# Interface mutations in a minibinder against SdhE

The target was SdhE, an assembly factor that helps attach FAD to succinate dehydrogenase. The site comprised an arginine-rich helix, its flanking loops and nearby helical residues.

Target sequence: MLGGGPARPDMNESHQSDPLRRARLRWRARRGLLENDLIFERFFSRYEHDLSDADVGALTRLLELSDNDLMDLLLARKEPEGELADPDVIRVLELLRNA

Starting binder, 84 residues: SEEFRRQLRELARDYSPYSRDGAALVMMVRLPGGITMRVEAEERGEKVILRSIFEARGRVDVLEQTYESGEDALRELRYLKRLQ

Co-folded model of the target and the binder:
């Protein structure tokens, strides 16, 4: 049996096995709005070494939002909709809200 | 703009020998785990690209972020430098 689909994502190329990917994600999360940055700092302090690749994908999608849209989600002023309404995003958002 | 370039030069003054054509090195940071990170700023028309380059043990990873104006990019750079 070949090792599954293209480049089997669970080999040594996972987020947790690559310190450059971990540094990049944490750096990306520090983008200009202090309240959001503080939430992400607490989140990474607690969960940094437990994030799966799915968790990282969900975080990355959230980080593509504007600072104000992300704040509304983090403060539960709105809920994920459309492309953001998927289980990984919802799960990660709950972790951020409780961090 | 000329004000953007002046402020960019001030941010980059300690790194000017290492700037490459079209891009200015504006920040360098040591991160945990033997990782160095540097930030280059490059004008693309009215927009600015900030390129964060992470390096360890001969491996490189890059994050590019586009800002709609030099003012936006400078605001971000000054915020990030304060966190250092």
């Amino acid at each position: 049996m070949l090792g599954g689909g293209p480049a089997r994502p669970d080999m040594n190329e996972s987020h947790q096995s690559d310190p450059l990917r971990r540094a990049r994600l944490r750096w990306r999360a520090r983008r200009g709005l202090l309240e959001n940055d503080l939430i992400f700092e607490r989140f990474f302090s607690r969960y940094e070494h437990d994030l799966s690749d799915a968790d990282v994908g969900a975080l990355t999608r959230l980080l593509e939002l504007s600072d104000n849209d992300l704040m509304d989600l983090l403060l539960a002023r709105k809920e994920p909709e459309g492309e953001l309404a998927d289980p990984d995003v919802i799960r990660v958002l709950e972790l951020l809200r409780n961090a | 703009s000329e004000e953007f370039r002046r402020q960019l030069r001030e941010l980059a003054r300690d790194y000017s020998p290492y700037s490459r054509d079209g891009a200015a090195l504006v920040m360098m940071v040591r991160l945990p785990g033997g990782i160095t990170m540097r930030v280059e700023a490059e004008e693309r028309g009215e927009k600015v690209i900030l390129r964060s380059i992470f390096e360890a043990r001969g491996r490189v990873d890059v994050l590019e972020q586009t800002y709609e104006s030099g003012e936006d990019a400078l605001r971000e750079l000054r915020y990030l430098k304060r966190l250092q």

All structures were predicted, and all outcomes came from scoring their interfaces rather than from measurement. Each round was compared with the parent, the best design so far, which was replaced only where stated.

## Round 1: L83→F

L83→F was predicted to be neutral and was not kept. In binder helix 2, leucine grazed target R30, whereas phenylalanine rested against it, but the fuller contact brought no evident advantage.

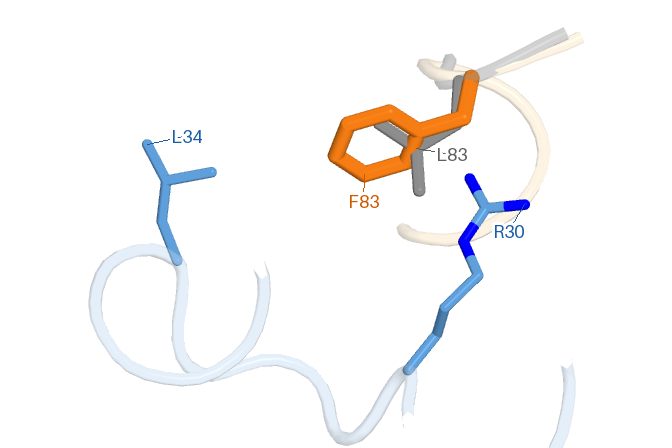
L83→F near target R30 and L34, with the old side chain gray, the new one orange and target residues blue. Each close-up shows one of several predicted models, with close polar atoms joined by dashes; the description keeps to bonds found in a majority of the models.

## Round 2: S52→N + R59→H

S52→N + R59→H was strongly disfavored by the calculation. In the parent, S52 on strand 3 hydrogen-bonded to target W27, and R59 on strand 4 formed a salt bridge with target D18. The variant could not be placed reliably, possibly because one or both polar links were disrupted.

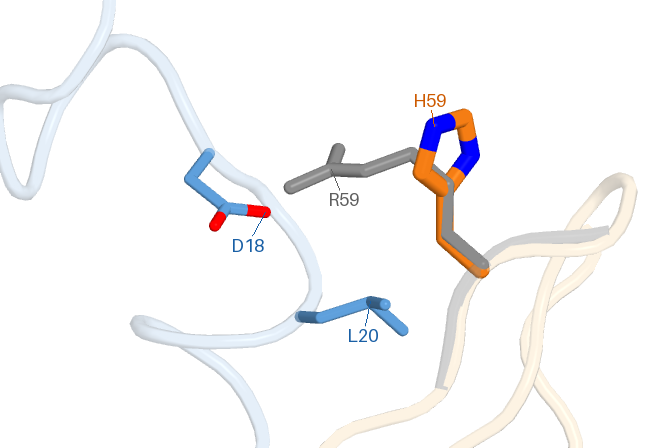
R59→H overlaid on the parent's pose, with target D18 and L20.

## Round 3: Y79→M

By the score, Y79→M was far inferior. The tyrosine in binder helix 2 had lain against target G32 and D37, hydrogen-bonding to the latter. Methionine offers neither a flat ring nor a hydroxyl, which may explain why no dependable binding mode emerged.

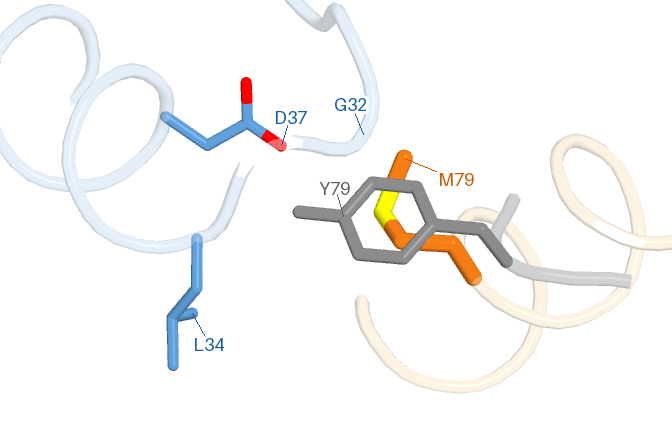
Y79→M with target G32, L34 and D37.

## Round 4: Q65→R

Q65→R was predicted to be deleterious. Binder Q65, on strand 4, had only brushed target R28, and the variant's placement was uncertain. A longer, positive side chain may be poorly accommodated beside that arginine.

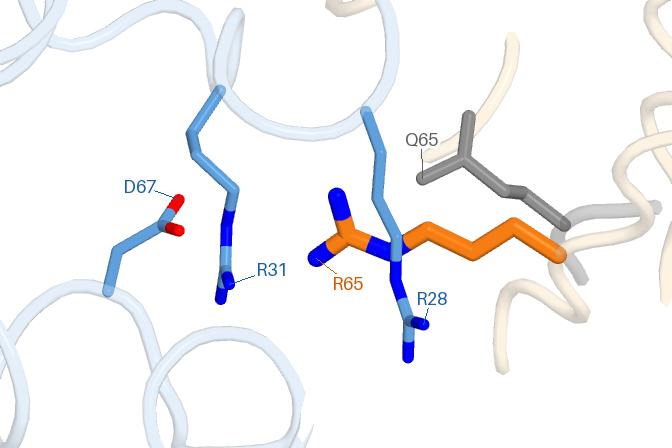
Q65→R with target R28, R31 and D67.

## Round 5: D61→Y + E76→Q

The calculation heavily disfavored D61→Y + E76→Q. Binder D61, on strand 4, had contacted target L20 and formed a salt bridge with R24, while E76 in helix 2 skimmed the target's R30–G32 loop. Tyrosine may have crowded the target helix, but the complex was not reliably modelled and the two effects could not be separated.

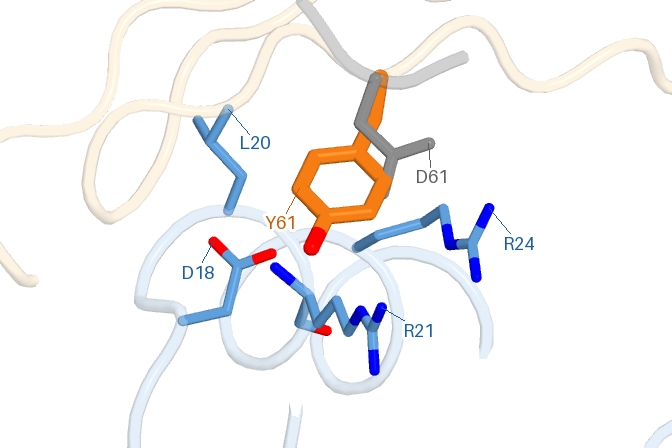
D61→Y overlaid on the parent's pose, with target D18, L20, R21 and R24.

## Round 6: F54→A

F54→A was predicted to be highly deleterious. From binder strand 3, the phenyl ring had covered target A23, R24 and W27. Truncating it probably left a gap in the middle of the interface, and no convincing pose remained.

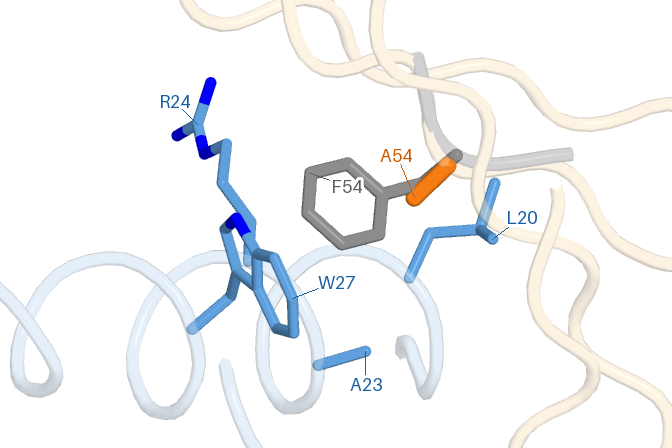
F54→A overlaid on the parent's pose, with target L20, A23, R24 and W27.

## Round 7: D61→A

D61→A was favored by the calculation, and the variant became the parent. Alanine retained contact with target L20 and R24 while giving up the salt bridge to R24. A small nonpolar group may suit the leucine and the arginine's aliphatic stem better than a carboxylate, which is costly to remove from water.

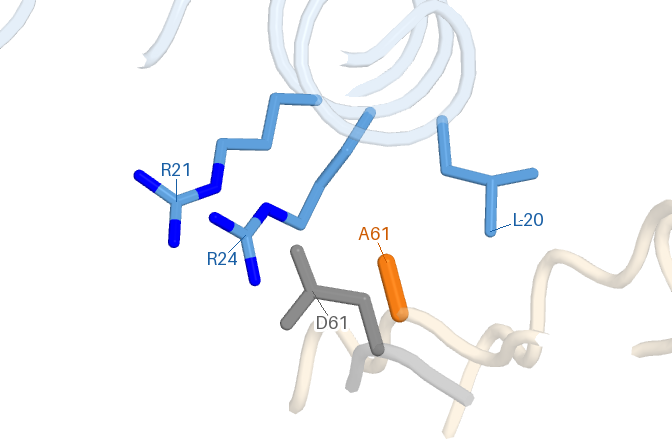
D61→A with target L20, R21 and R24.

## Round 8: E76→V + L83→F

E76→V + L83→F was superior by the score, and both helix 2 mutations were carried forward. Glutamate's light contacts with target R30, R31 and G32 narrowed to R31 with valine, while binder residue 83 stayed at the fringe of target R30. These marginal contacts did not explain the gain. L83→F alone had been neutral, but in a different parent, so neither mutation could be credited individually.

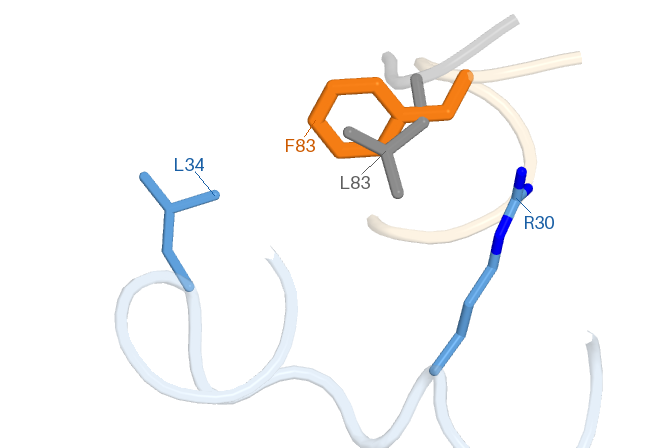
L83→F with target R30 and L34.

## Round 9: M27→G + R75→E

The pair M27→G + R75→E was markedly inferior by the score. Binder M27, on strand 1, had leaned on target W27, and R75, in helix 2, had just reached target G32. The variant's position was unresolved. Glycine could have loosened the strand, or the charge reversal could have mismatched the target surface.

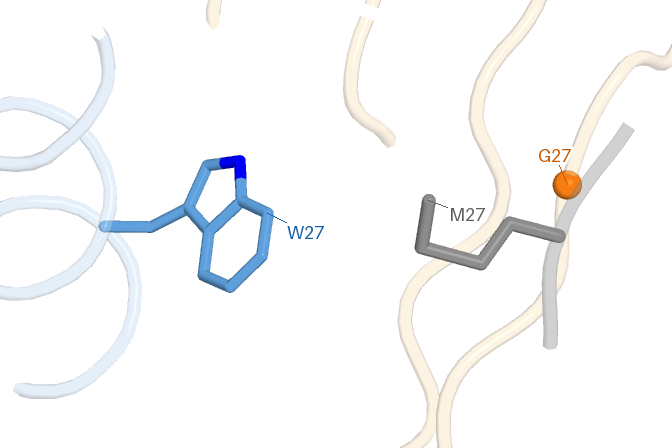
M27→G with target W27.

## Round 10: A61→E + L80→Y

A61→E + L80→Y was disfavored by the calculation. Glutamate kept alanine's contacts and formed salt bridges with target R21 and R24, but approached the like-charged target D18. In binder helix 2, tyrosine met target W27 as leucine had, while binder M27 lost its contact there. Repulsion or the bulkier ring may have outweighed the new ion pairs.

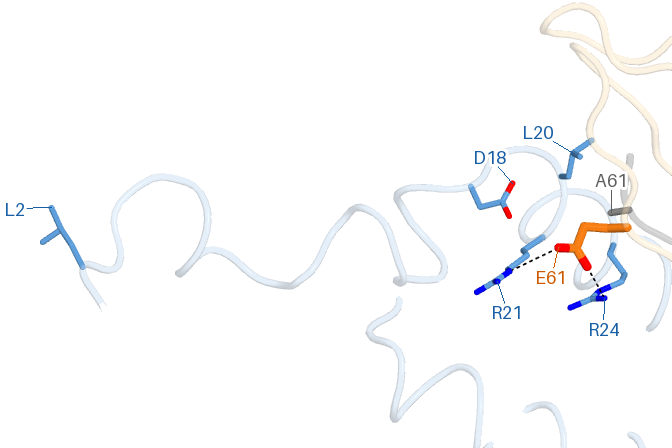
A61→E with target L2, D18, L20, R21 and R24.

## Round 11: I35→V + Y79→R

Together, I35→V + Y79→R were predicted to be severely deleterious. On binder strand 2, valine preserved the contacts with target P19 and L20, and binder A56 also came against L20. Arginine at position 79 still met target G32 but lost both the packing and the hydrogen bond with D37. That loss seemed the likelier cause, although this round did not isolate it.

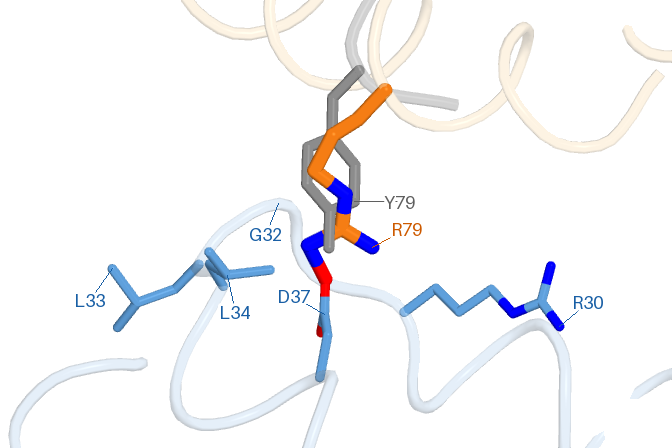
Y79→R with target R30, G32, L33, L34 and D37.

## Round 12: Q65→Y

Q65→Y was sharply disfavored by the calculation. Glutamine had made only glancing contact with target R28, yet tyrosine left no trustworthy pose. Taken with Q65→R, this suggested limited room for larger side chains.

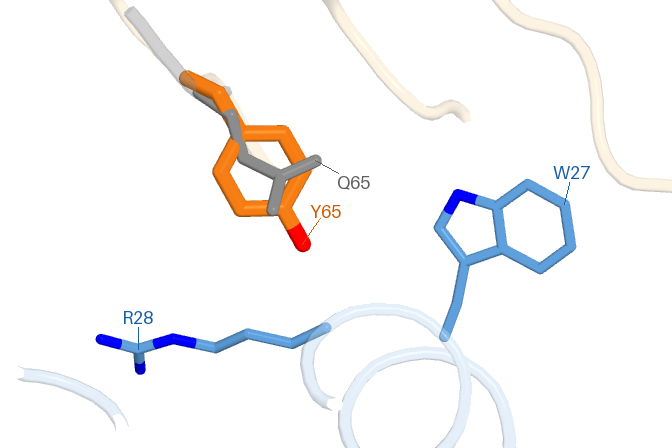
Q65→Y overlaid on the parent's pose, with target W27 and R28.

## Round 13: M37→V

M37→V was predicted to be beneficial and was adopted into the parent. Valine on strand 2 kept methionine's contact with target W27, which now also met binder V29 and L31 instead of M27. Binder Q65 gained a hydrogen bond to the backbone of target R28, while binder Y79 lost its bond to target D37. The compact, strand-favoring valine may have let the sheet settle more closely around the indole.

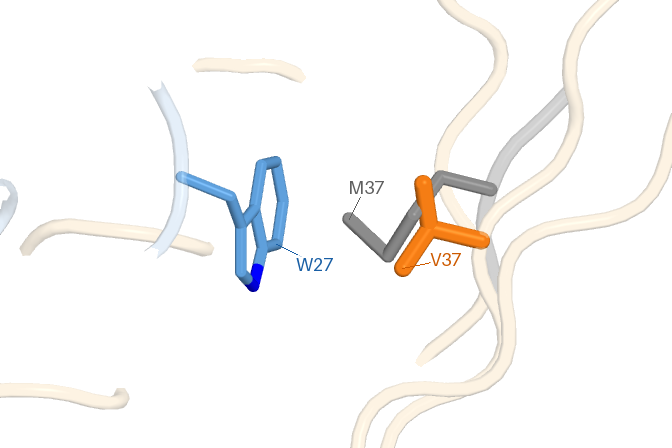
M37→V with target W27.

## Round 14: Y79→R

On its own, Y79→R was far inferior by the score. Tyrosine had spanned target R30, G32 and D37, whereas arginine engaged only G32, adding a hydrogen bond to its backbone. Binder A61 lost contact with target R24, and binder Q65 and R75 lost their bonds to the target backbone at R28 and R31. These scattered losses suggested that the ring helped orient the whole binder.

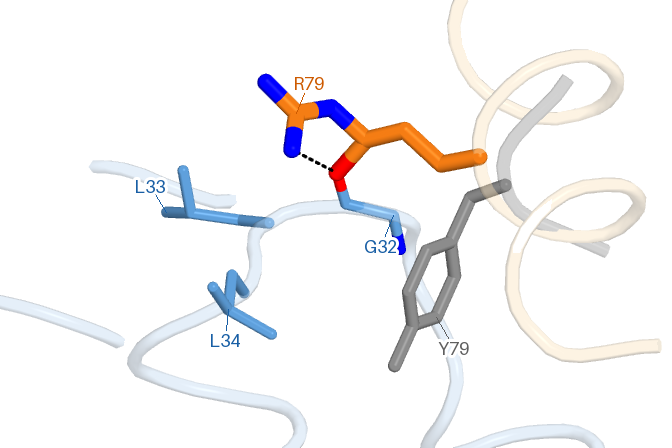
Y79→R with target G32, L33 and L34, the parent overlaid on the variant's pose.

## Round 15: F54→W + R75→K

The calculation strongly disfavored F54→W + R75→K. In the parent, F54 sat against target A23, R24 and W27. Binder R75 by now contacted target G32 and L33, hydrogen-bonded to the R31 backbone and formed a salt bridge with D67. The variant gave no reliable arrangement. Tryptophan may have been too large, or lysine unable to reproduce arginine's bonding.

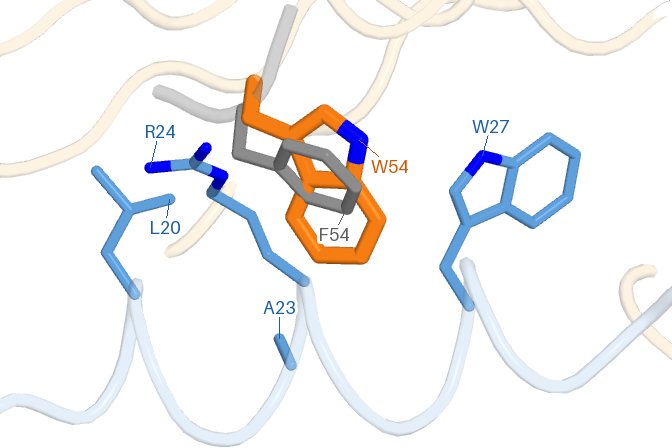
F54→W with target L20, A23, R24 and W27.

## Round 16: F54→R

A large deleterious effect was predicted for F54→R. Without the ring against target A23, R24 and W27, the binder could not be docked with confidence. Arginine presumably brought an unwelcome charge into a nonpolar contact beside target R24.

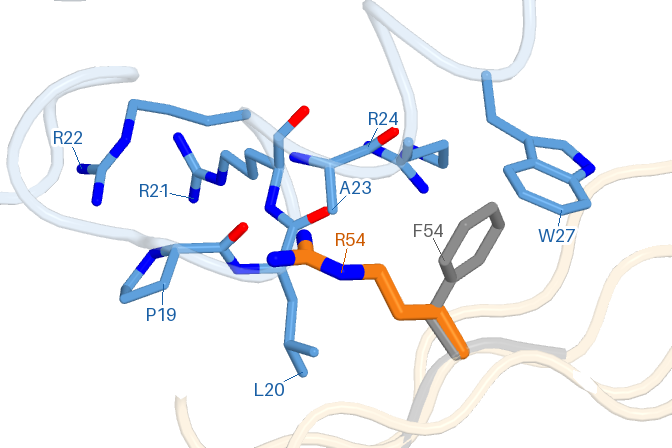
F54→R overlaid on the parent's pose, with target P19 through R24 and W27.

## Final design: M37→V + D61→A + E76→V + L83→F

The best design was the round 13 variant. It was far superior to the starting binder by the score, and its interface was predicted with confidence.

Final sequence: SEEFRRQLRELARDYSPYSRDGAALVMMVRLPGGITVRVEAEERGEKVILRSIFEARGRVAVLEQTYESGEDALRVLRYLKRFQ

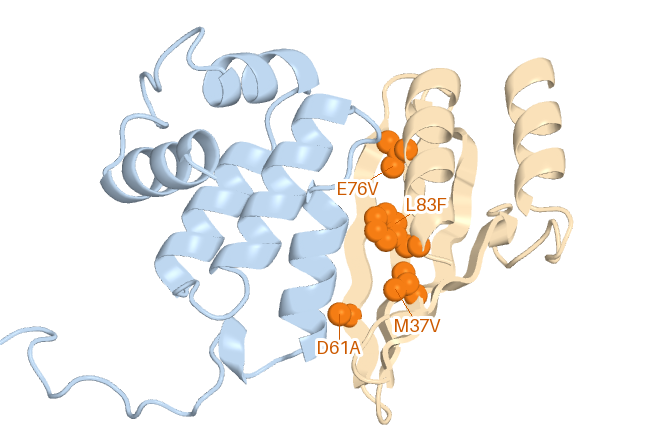
The final complex, with the target pale blue, the binder pale orange and side chains differing from the start as orange spheres.

## What SdhE wants from a binder

The predictions favored a close-fitting nonpolar surface around target W27, built from binder V29, L31, V37, F54 and L80, with a hydrogen bond from S52. Along the same target helix, they favored binder I35, a small A61 and L63 against the stretch from P19 to R28. Polar links ran from binder R59 to target D18, from the binder's V62 backbone to target R24, and from binder Q65 to the target's R28 backbone.

At the target's R30–L33 loop, the favored binder carried an aromatic Y79 and an arginine at 75 that also reached target D67, with nonpolar V76 and F83 alongside. The packing of Y79 appeared to matter more than its hydrogen bond, which the best design lacked.

The predictions argued against replacing binder F54 or Y79 and against enlarging Q65. Acidic or bulky residues at binder position 61 were also unpromising, although glutamate and tyrosine were tested only alongside other mutations. Additional salt bridges did not by themselves ensure better predicted binding.